Researcher: The target, a Bet v I/Major latex protein domain-containing protein from Petrosaviidae, poses a mixed chemical problem. A binder must satisfy an exposed strand's backbone, cover the hydrophobic patch beside it and suit the surrounding charges.

Target sequence: MPRRIEAQTRVNVEVELLWRTFAEEYSVSWPKVNPEIVTNVEILQGDGGLGSLILLQFKPGGPTVAYQKTKIVECDKEKHQLGLQVLEGGHLSNGFTKYETYFKLTPLDDSNTLVDVAVECEPLMSPEEENQEAGEEELKAKTTNFPLLFFERLEAYLNKHAAAG

Starting 70-residue minibinder: NKRIYRYKVSITVPLRLYKDEESLKKIAREDIEYILFYWLNLDMDKADIRYEIDEKRKTLTIFVELESEQ

Here is the predicted structure of the unmutated complex.
Amino acid sequence: MPRRIEAQTRVNVEVELLWRTFAEEYSVSWPKVNPEIVTNVEILQGDGGLGSLILLQFKPGGPTVAYQKTKIVECDKEKHQLGLQVLEGGHLSNGFTKYETYFKLTPLDDSNTLVDVAVECEPLMSPEEENQEAGEEELKAKTTNFPLLFFERLEAYLNKHAAAG
Amino acid sequence: NKRIYRYKVSITVPLRLYKDEESLKKIAREDIEYILFYWLNLDMDKADIRYEIDEKRKTLTIFVELESEQ
């Protein structure tokens, strides 16, 4: 059954800095911000923007399978919108037949950004089948990887480095 | 240090899966409770819930809206 999960939070970072770090410098920033999960991000095809194919590699023994290939299906620098579609591995190897994530950054003022995340997904198994087969640790791993938690870490990272600069 | 998150979660179910609306709502509610609890670590008791039937698409959608402080 198709599912849509929308979540929203405020991030104490100016929108252009947040966008550049998150959506343009991701091959450097994502492993730096979230090294406990993501060990490497590589652009396999394209210029890093719309239509690009990216490879994420994950820490062994973490909550996710070893790698994910993801296509950038939306990238609008003016509207600060980024869309990611899993093509292989990652969520598609962890109980989903479809997994797409969409981000929108909206300036609230000169130093704060509203972050909207929408996940569109289709699970492989019914909730009853998941409960019978999945252990408690595997279910918790799914909850700890929700994209808004990444922005909490990114905010901390950027504010720490801005204060130092 | 606590951050406020706003969540809007929805699940769409084809009407053909069950013979009656109440059975369909029960399944949709159980599925969304699973997402809230296991995927998001959220409590269904605090949620605003509504249902929407799309006669053209022959679907029922459950919508859940809530805030969390983390």
């Amino acid at each position: 059954m198709p599912r849509r999960i929308e979540a929203q939070t405020r991030v104490n970072v100016e929108v252009e800095l947040l966008w550049r770090t998150f959506a343009e410098e991701y091959s450097v920033s994502w492993p730096k911000v979230n090294p406990e999960i993501v060990t490497n991000v590589e652009i396999l095809q394209g210029d890093g923007g719309l239509g690009s194919l990216i490879l994420l590699q994950f820490k062994p023994g973490g909550p996710t399978v070893a790698y994910q290939k993801t296509k950038i299906v939306e990238c609008d620098k003016e509207k600060h919108q980024l869309g990611l579609q899993v093509l292989e591995g990652g969520h598609l190897s962890n109980g989903f037949t479809k997994y797409e994530t969409y981000f929108k950054l909206t300036p609230l003022d000169d130093s704060n950004t509203l972050v909207d995340v929408a996940v569109e997904c289709e699970p492989l198994m019914s909730p009853e089948e998941e409960n019978q087969e999945a252990g408690e640790e595997e279910l918790k791993a799914k909850t700890t990887n929700f994209p808004l938690l990444f922005f909490e870490r990114l905010e901390a990272y950027l504010n720490k480095h801005a204060a130092a600069g | 240090n606590k951050r406020i998150y706003r969540y809007k979660v929805s699940i769409t179910v084809p009407l053909r899966l069950y013979k009656d609306e109440e059975s369909l709502k029960k399944i949709a509610r159980e599925d969304i409770e699973y997402i809230l609890f296991y995927w998001l670590n959220l409590d269904m008791d605090k949620a605003d819930i509504r249902y929407e039937i799309d006669e053209k698409r022959k679907t029922l959608t459950i919508f859940v809206e809530l805030e969390s402080e983390q």

How do they meet?

Modeller: Every structure here is predicted, and the binding outcomes are computed from those models, not measured. The binder's first strand pairs with the backbone of target P2, R4, E6 and Q8. Binder I35, W39 and L40 cover target I5, while binder R3 and D31 form salt bridges with target E155 and R3, respectively.

Researcher: What does Y7F/S10I do in the binder's first strand?

Modeller: Computed binding goes down sharply. Binder Y7 rests on target A7, and binder S10 pairs with target R4 through the backbone. Both mutations remove a hydroxyl, but the variant has no reliable placement, so its contacts cannot say which matters. The starting design remains the current lead.

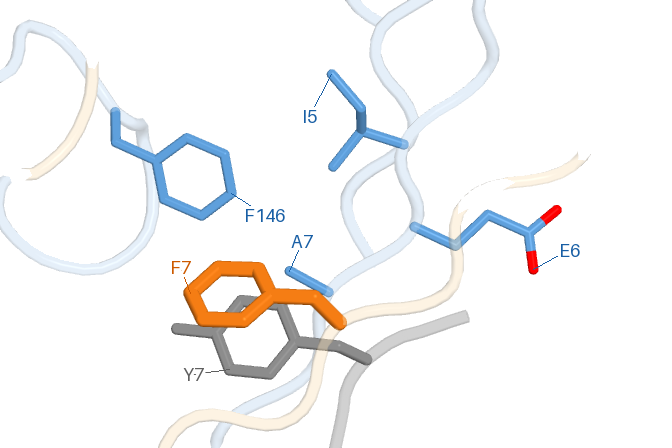
Binder Y7F beside target I5, E6, A7 and F146, with the old side chain gray, the new one orange and target residues blue. Throughout, dashed lines are the polar contacts of just the one model drawn; the description keeps to bonds found in a majority of the models.

Researcher: And E30R/F37G, in the binder's first helix and the following loop?

Modeller: This variant is predicted to bind better and becomes the current lead. Neither original residue has a steady partner. Now binder R30 lies against target P127, and binder G37 grazes target T143. The pose shifts, bringing binder Y5 onto target F146. A positive charge may suit the acidic loop around target P127, though neither mutation is isolated.

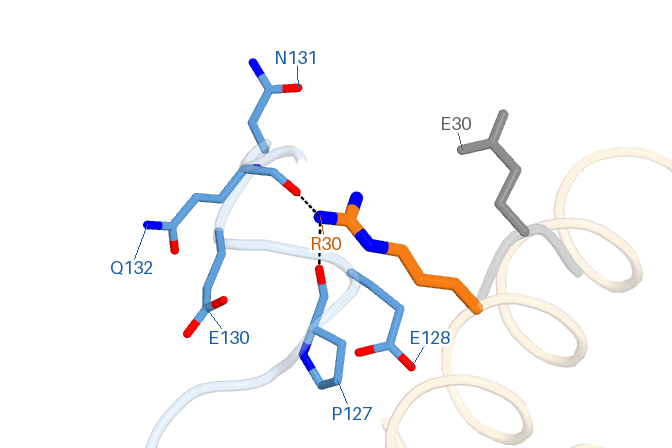
Binder E30R near target P127, E128, E130 and N131, with the old binder overlaid on the new pose.

Researcher: How does R3V/G37L compare with that lead?

Modeller: The modelled interaction gets much weaker, with no dependable pose. Binder R3 forms salt bridges with target E152 and E155 and hydrogen-bonds to the backbone of target R10, which a valine side chain cannot do. Leucine also adds bulk near target T143, so either mutation could contribute.

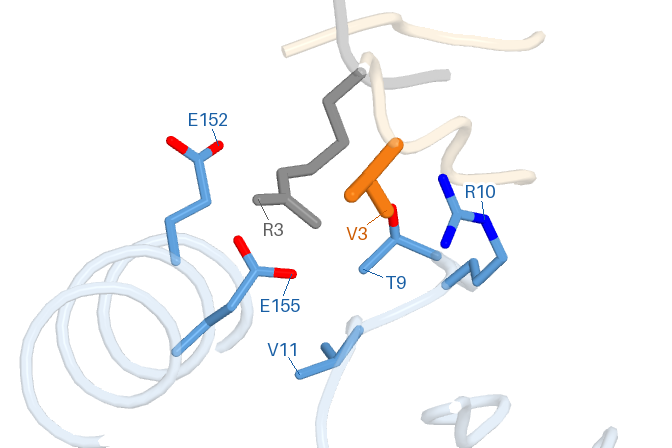
Binder R3V, placed on the earlier pose, near target T9, R10, E152 and E155.

Researcher: What about K8R/R30M?

Modeller: Computed binding goes down. Binder R8 keeps the lysine's backbone pairing with target E6 and adds a salt bridge to it, while binder position 30 moves from target P127 to E128. In the shifted pose, binder Y5 leaves target F146. The new bridge apparently fails to offset the other changes.

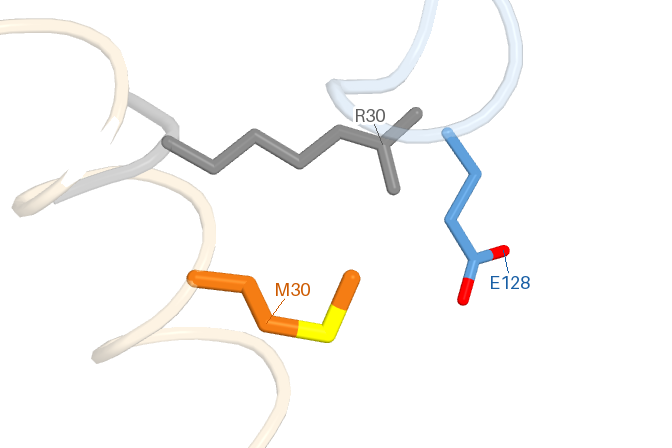
Binder R30M beside target E128, with the old binder overlaid on the new pose.

Researcher: Suppose tyrosines enter the strand and helix, as T12Y/D31Y.

Modeller: That is computed to be highly unfavorable, and no convincing complex forms. Binder T12 fits against target M1 and P2, and binder D31 pairs its charge with target R3. The rings may crowd this corner, and tyrosine cannot replace the salt bridge.

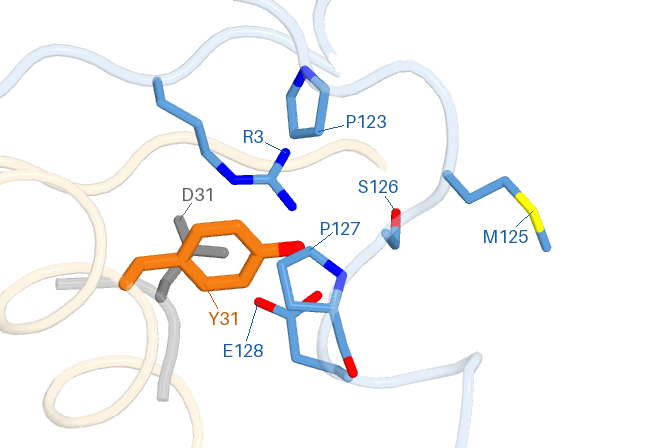
Binder D31Y, placed on the earlier pose, near target R3, P123, P127 and E128.

Researcher: And T12F/I27K?

Modeller: It is predicted to bind far worse. Binder I27 lies against target E128, where lysine looks electrostatically reasonable, but there is no trustworthy pose to check. Binder position 12 again carries a ring, suggesting limited room beside target M1 and P2.

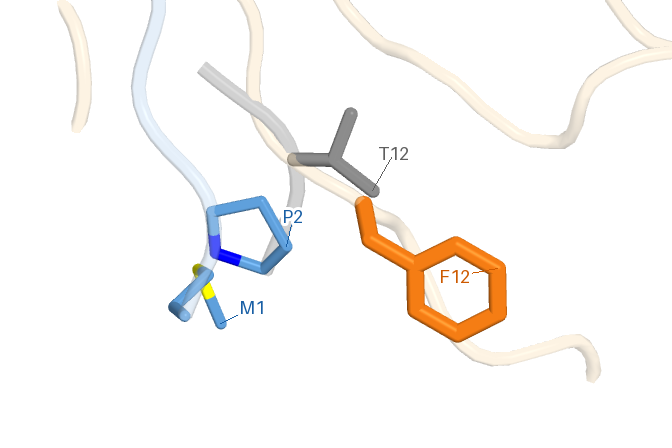
Binder T12F beside target M1 and P2.

Researcher: What happens with V9A/S10I, midway along the strand?

Modeller: Computed binding goes up, and both mutations join the current lead. Binder A9 only brushes target I5, which valine packed against, while binder I10 keeps the backbone bond to target R4. Binder D31 gains contact with target P127. These contacts explain little, although isoleucine's preference for strands may help. Since S10I is tolerated here, suspicion for the earlier Y7F/S10I result leans toward Y7F.

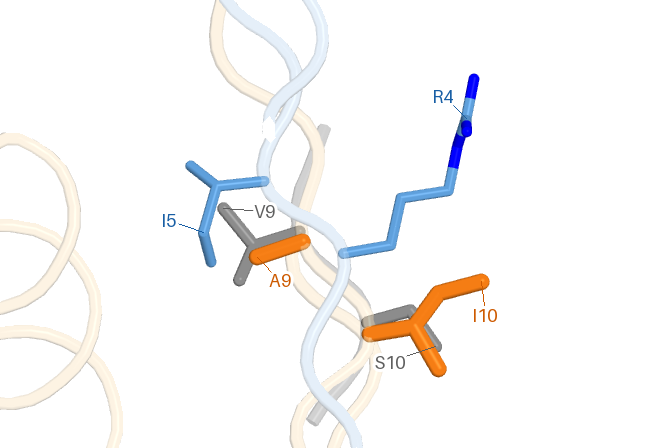
Binder V9A and S10I beside target R4 and I5.

Researcher: How does I11V/D31R fare?

Modeller: The modelled interaction gets weaker. Shortening binder I11 keeps its contact with target R3 but loses target I5. Binder R31 gains a salt bridge with target E130 and hydrogen bonds to target P127 and N131, yet puts a positive charge beside target R3, the aspartate's former partner. Repulsion and lost packing plausibly outweigh the gains.

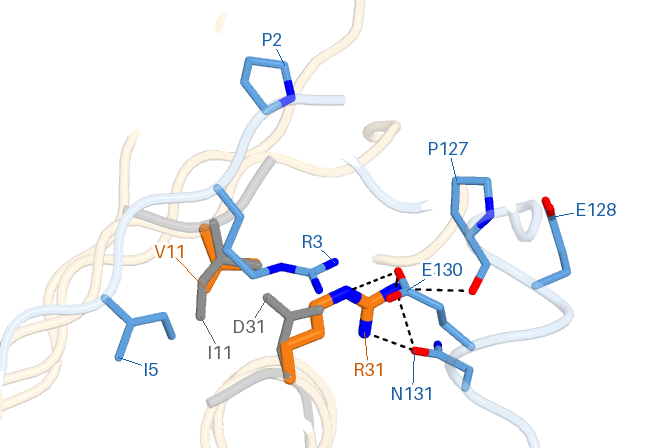
Binder I11V and D31R near target R3, I5, P127, E130 and N131.

Researcher: What of I10Y/L17H?

Modeller: Computed binding drops steeply. Binder Y10 retains the backbone bond to target R4 and adds packing there, while binder H17 loses the leucine's faint contact with target S126 and E129. The pose shifts, and binder R3 loses its salt bridge to target E152, so the cost may lie far from the mutations.

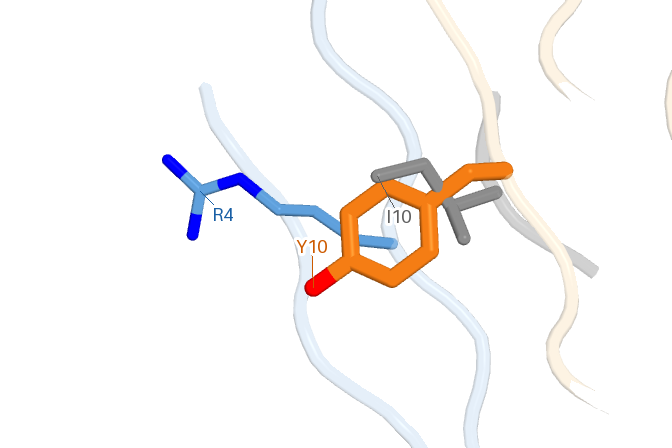
Binder I10Y beside target R4.

Researcher: And A9D/D31H, which moves an acid from helix to strand?

Modeller: This is predicted to bind much worse. Binder D9 takes over the salt bridge with target R3, and binder H31 hydrogen-bonds to target R3 and E128. However, the new carboxylate sits against hydrophobic target I5, probably at a cost in lost hydration. The binder shifts, and its I10 no longer pairs with target R4.

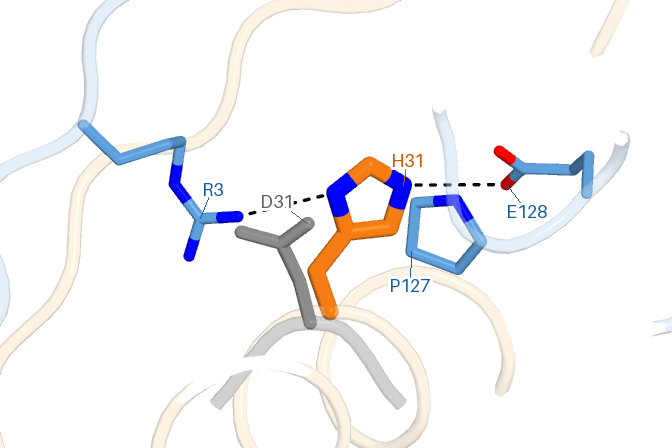
Binder D31H near target R3, P127 and E128.

Researcher: What does I35R/Y38H do around the end of the helix?

Modeller: It makes the modelled interaction far weaker. Binder I35 sits among target R3, I5, F96, V119 and C121. Arginine loses target F96 and V119 and brings like charge near target R3, an apparent mismatch for this largely nonpolar pocket. Binder H38 gives up the tyrosine's packing on target F146 and L149, merely skimming target K140.

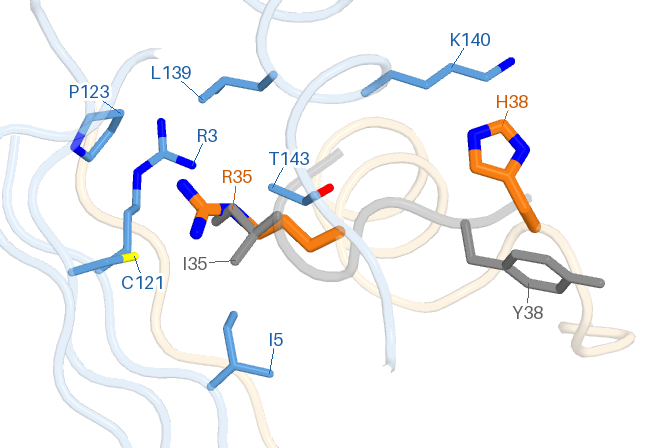
Binder I35R and Y38H near target R3, I5, C121 and K140, with the old binder overlaid on the new pose.

Researcher: How about A9G/I35A?

Modeller: The pair is computed to be favorable and is carried into the current lead. Binder G9, like alanine, hardly touches target R4 and I5. Binder A35 gives up target R3, F96 and C121 but still meets target I5 and V119. Its backbone keeps a hydrogen bond to target Y99 and adds one to target N145. Smaller side chains may let the backbone settle more closely, though the credit cannot be divided.

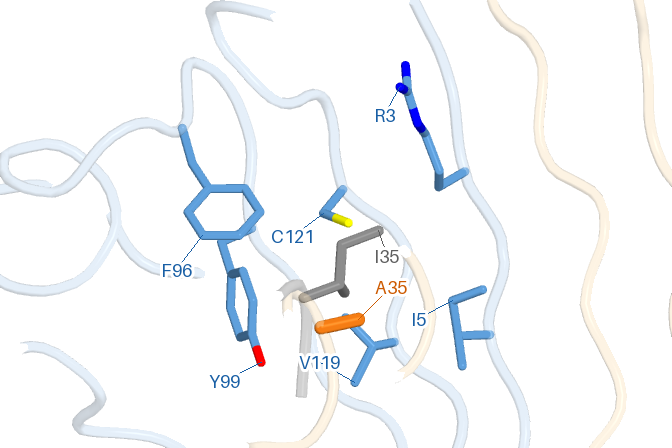
Binder I35A among target R3, I5, F96, Y99, V119 and C121.

Researcher: What follows from P14L/K26D?

Modeller: Computed binding falls a long way, leaving the placement uncertain. Binder P14 rests on target M1, and binder K26 lies just within reach of target E128. Losing proline's rigidity could loosen the strand's end, while aspartate could repel the target's acidic loop.

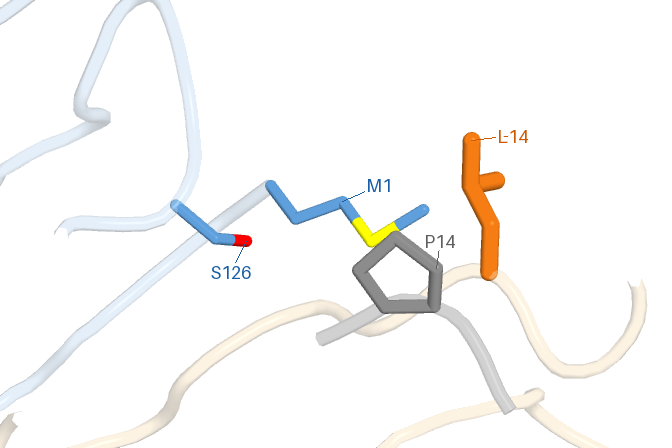
Binder P14L, placed on the earlier pose, near target M1 and S126.

Researcher: And Y5F/R16L?

Modeller: The variant is predicted to bind far worse and has no reliable pose. Phenylalanine lacks the hydroxyl with which binder Y5 can hydrogen-bond to target E152, and leucine removes the salt bridge from binder R16 to target E129. Polar anchors disappear at both ends of the strand, and either loss may matter.

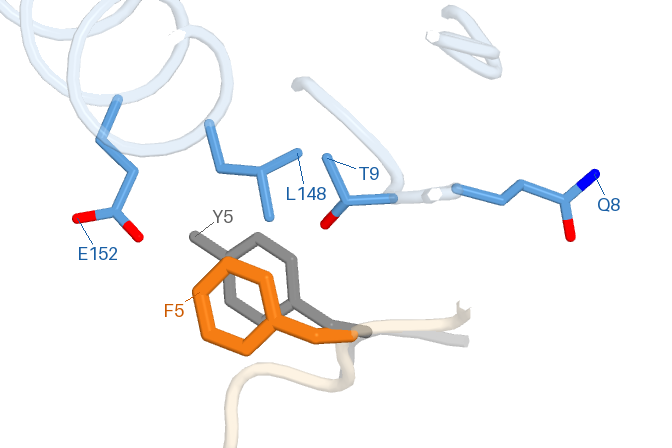
Binder Y5F, placed on the earlier pose, near target Q8, T9, L148 and E152.

Researcher: Where does K8Y/T12Y stand?

Modeller: Its modelled interaction is much weaker, without a well-defined complex. Binder K8 and T12 pair with the backbone of target E6 and P2. Tyrosine could in principle keep those bonds, but every variant with a ring at binder position 12 fares badly. That suggests crowding, although another mutation always accompanies it.

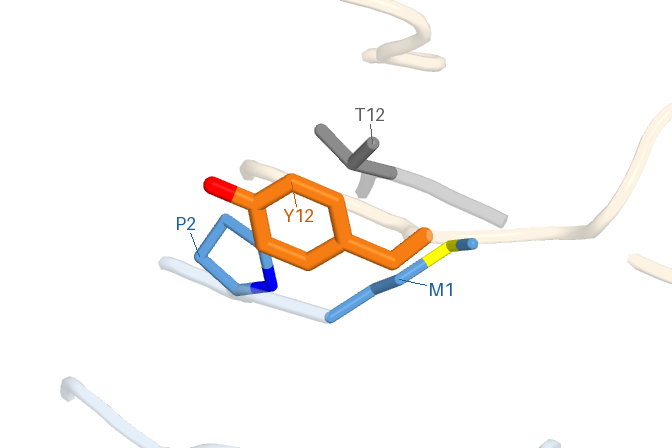
Binder T12Y, placed on the earlier pose, beside target M1 and P2.

Researcher: What is the effect of I11Q/R30H?

Modeller: Computed binding goes down heavily. Binder I11 covers target R3 and I5, whereas binder R30 now only skims target P127, E128 and N131. A polar glutamine at the hydrophobic contact seems the likelier problem, but no credible pose confirms it.

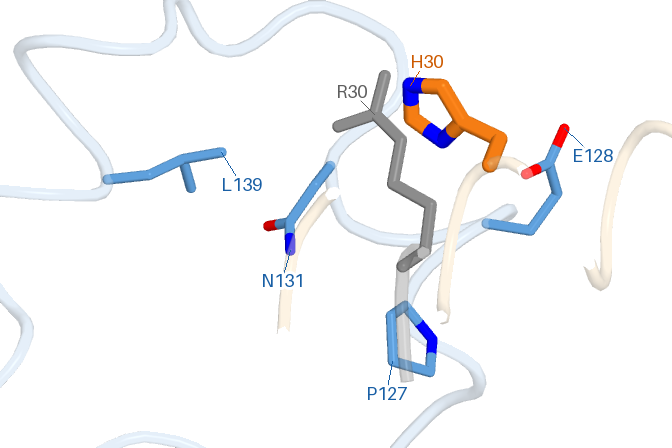
Binder R30H, placed on the earlier pose, near target P127, E128, N131 and L139.

Researcher: And K8R/L36E?

Modeller: That combination is computed to be very unfavorable, with no settled placement. Binder L36 lies against target I5 and P147, where glutamate would press charge onto a nonpolar surface. K8R preserves backbone pairing with target E6 in the earlier variant, so L36E is the stronger suspect.

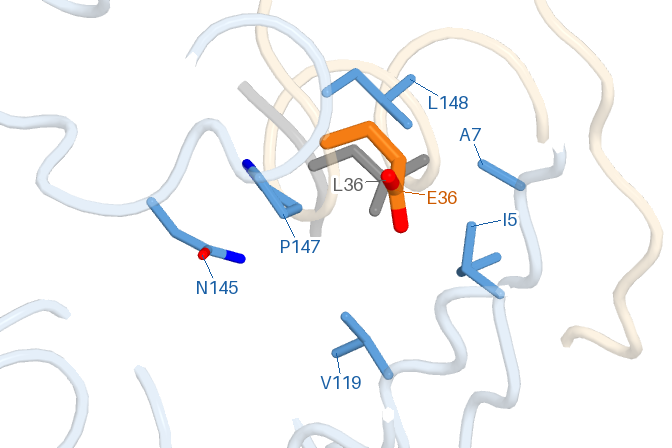
Binder L36E, placed on the earlier pose, near target I5, A7, V119 and P147.

Researcher: How does P14F/D31Q turn out?

Modeller: It is predicted to bind much worse. Phenylalanine replaces the compact binder P14 against target M1, and neutral glutamine cannot keep the salt bridge from binder D31 to target R3. Either is a plausible cost, but the pose is too uncertain to show new contacts.

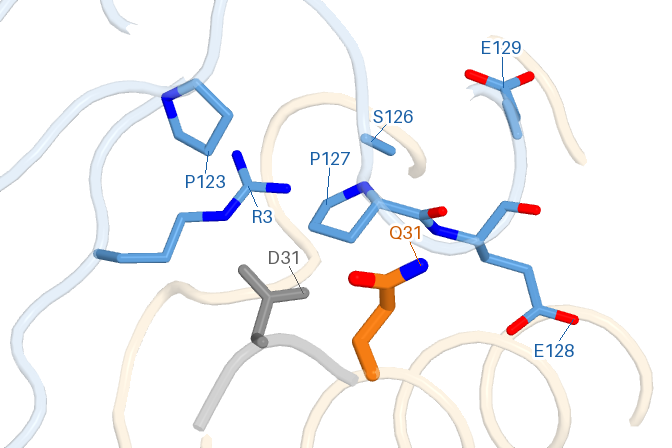
Binder D31Q, placed on the earlier pose, near target R3, P123, P127 and E128.

Researcher: What about R3D/I32V?

Modeller: The modelled interaction weakens greatly. Binder D3 forms a salt bridge with target R10 in place of the arginine's bridges to target E152 and E155, and binder V32 scarcely reaches target I5, which isoleucine covered. As the pose shifts, binder I4 and Y5 lose their hydrogen bonds to target T9 and E152, suggesting that this end of the strand loosens.

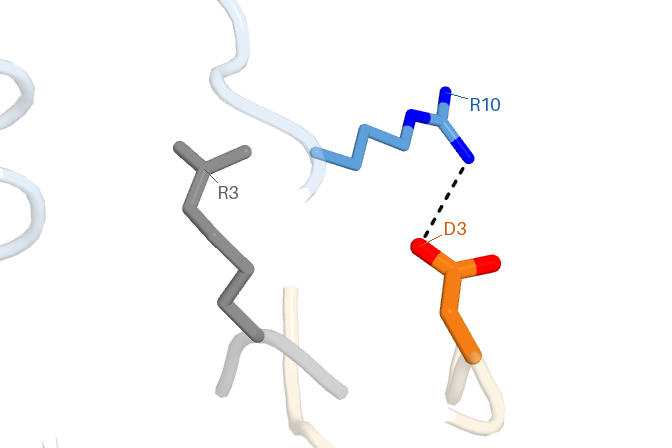
Binder R3D beside target R10, with the old binder overlaid on the new pose.

Researcher: Which design ranks highest overall?

Modeller: The one carrying V9G/S10I/E30R/I35A/F37G relative to the start. It is predicted to bind far better than the starting design, and its interface is modelled with confidence.

Its sequence: NKRIYRYKGIITVPLRLYKDEESLKKIARRDIEYALGYWLNLDMDKADIRYEIDEKRKTLTIFVELESEQ

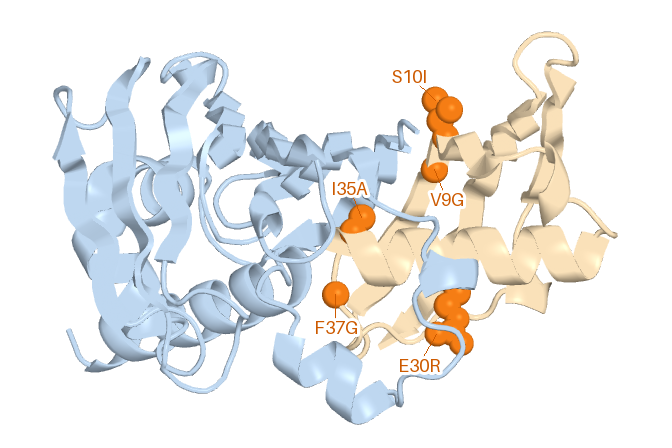
The final complex, with the target pale blue, the binder pale orange and side chains that differ from the start as orange spheres.

Researcher: What does this target want from a binder?

Modeller: The predictions favor a strand paired along the target backbone from P2 to T9, with complementary side chains around it. Binder R3 supplies positive charge for target E152 and E155, binder Y5 a hydroxyl for target E152, binder R16 positive charge for target E129, and binder D31 an acid for target R3.

They also favor nonpolar cover: binder I11, I32 and L36 over target I5, binder Y7 on target A7 and L148, and the aromatic binder Y34, Y38 and W39 against target F96, L139 and F146, respectively. The best combination has small residues at binder positions 9, 35 and 37, isoleucine at 10 and arginine at 30, with compact binder T12 and P14 beside target M1.

The models disfavor charge against target I5, aromatic rings at binder position 12 and loss of the polar anchors, even when a new salt bridge appears in exchange. Because the mutations come in pairs, each single-position preference remains an inference.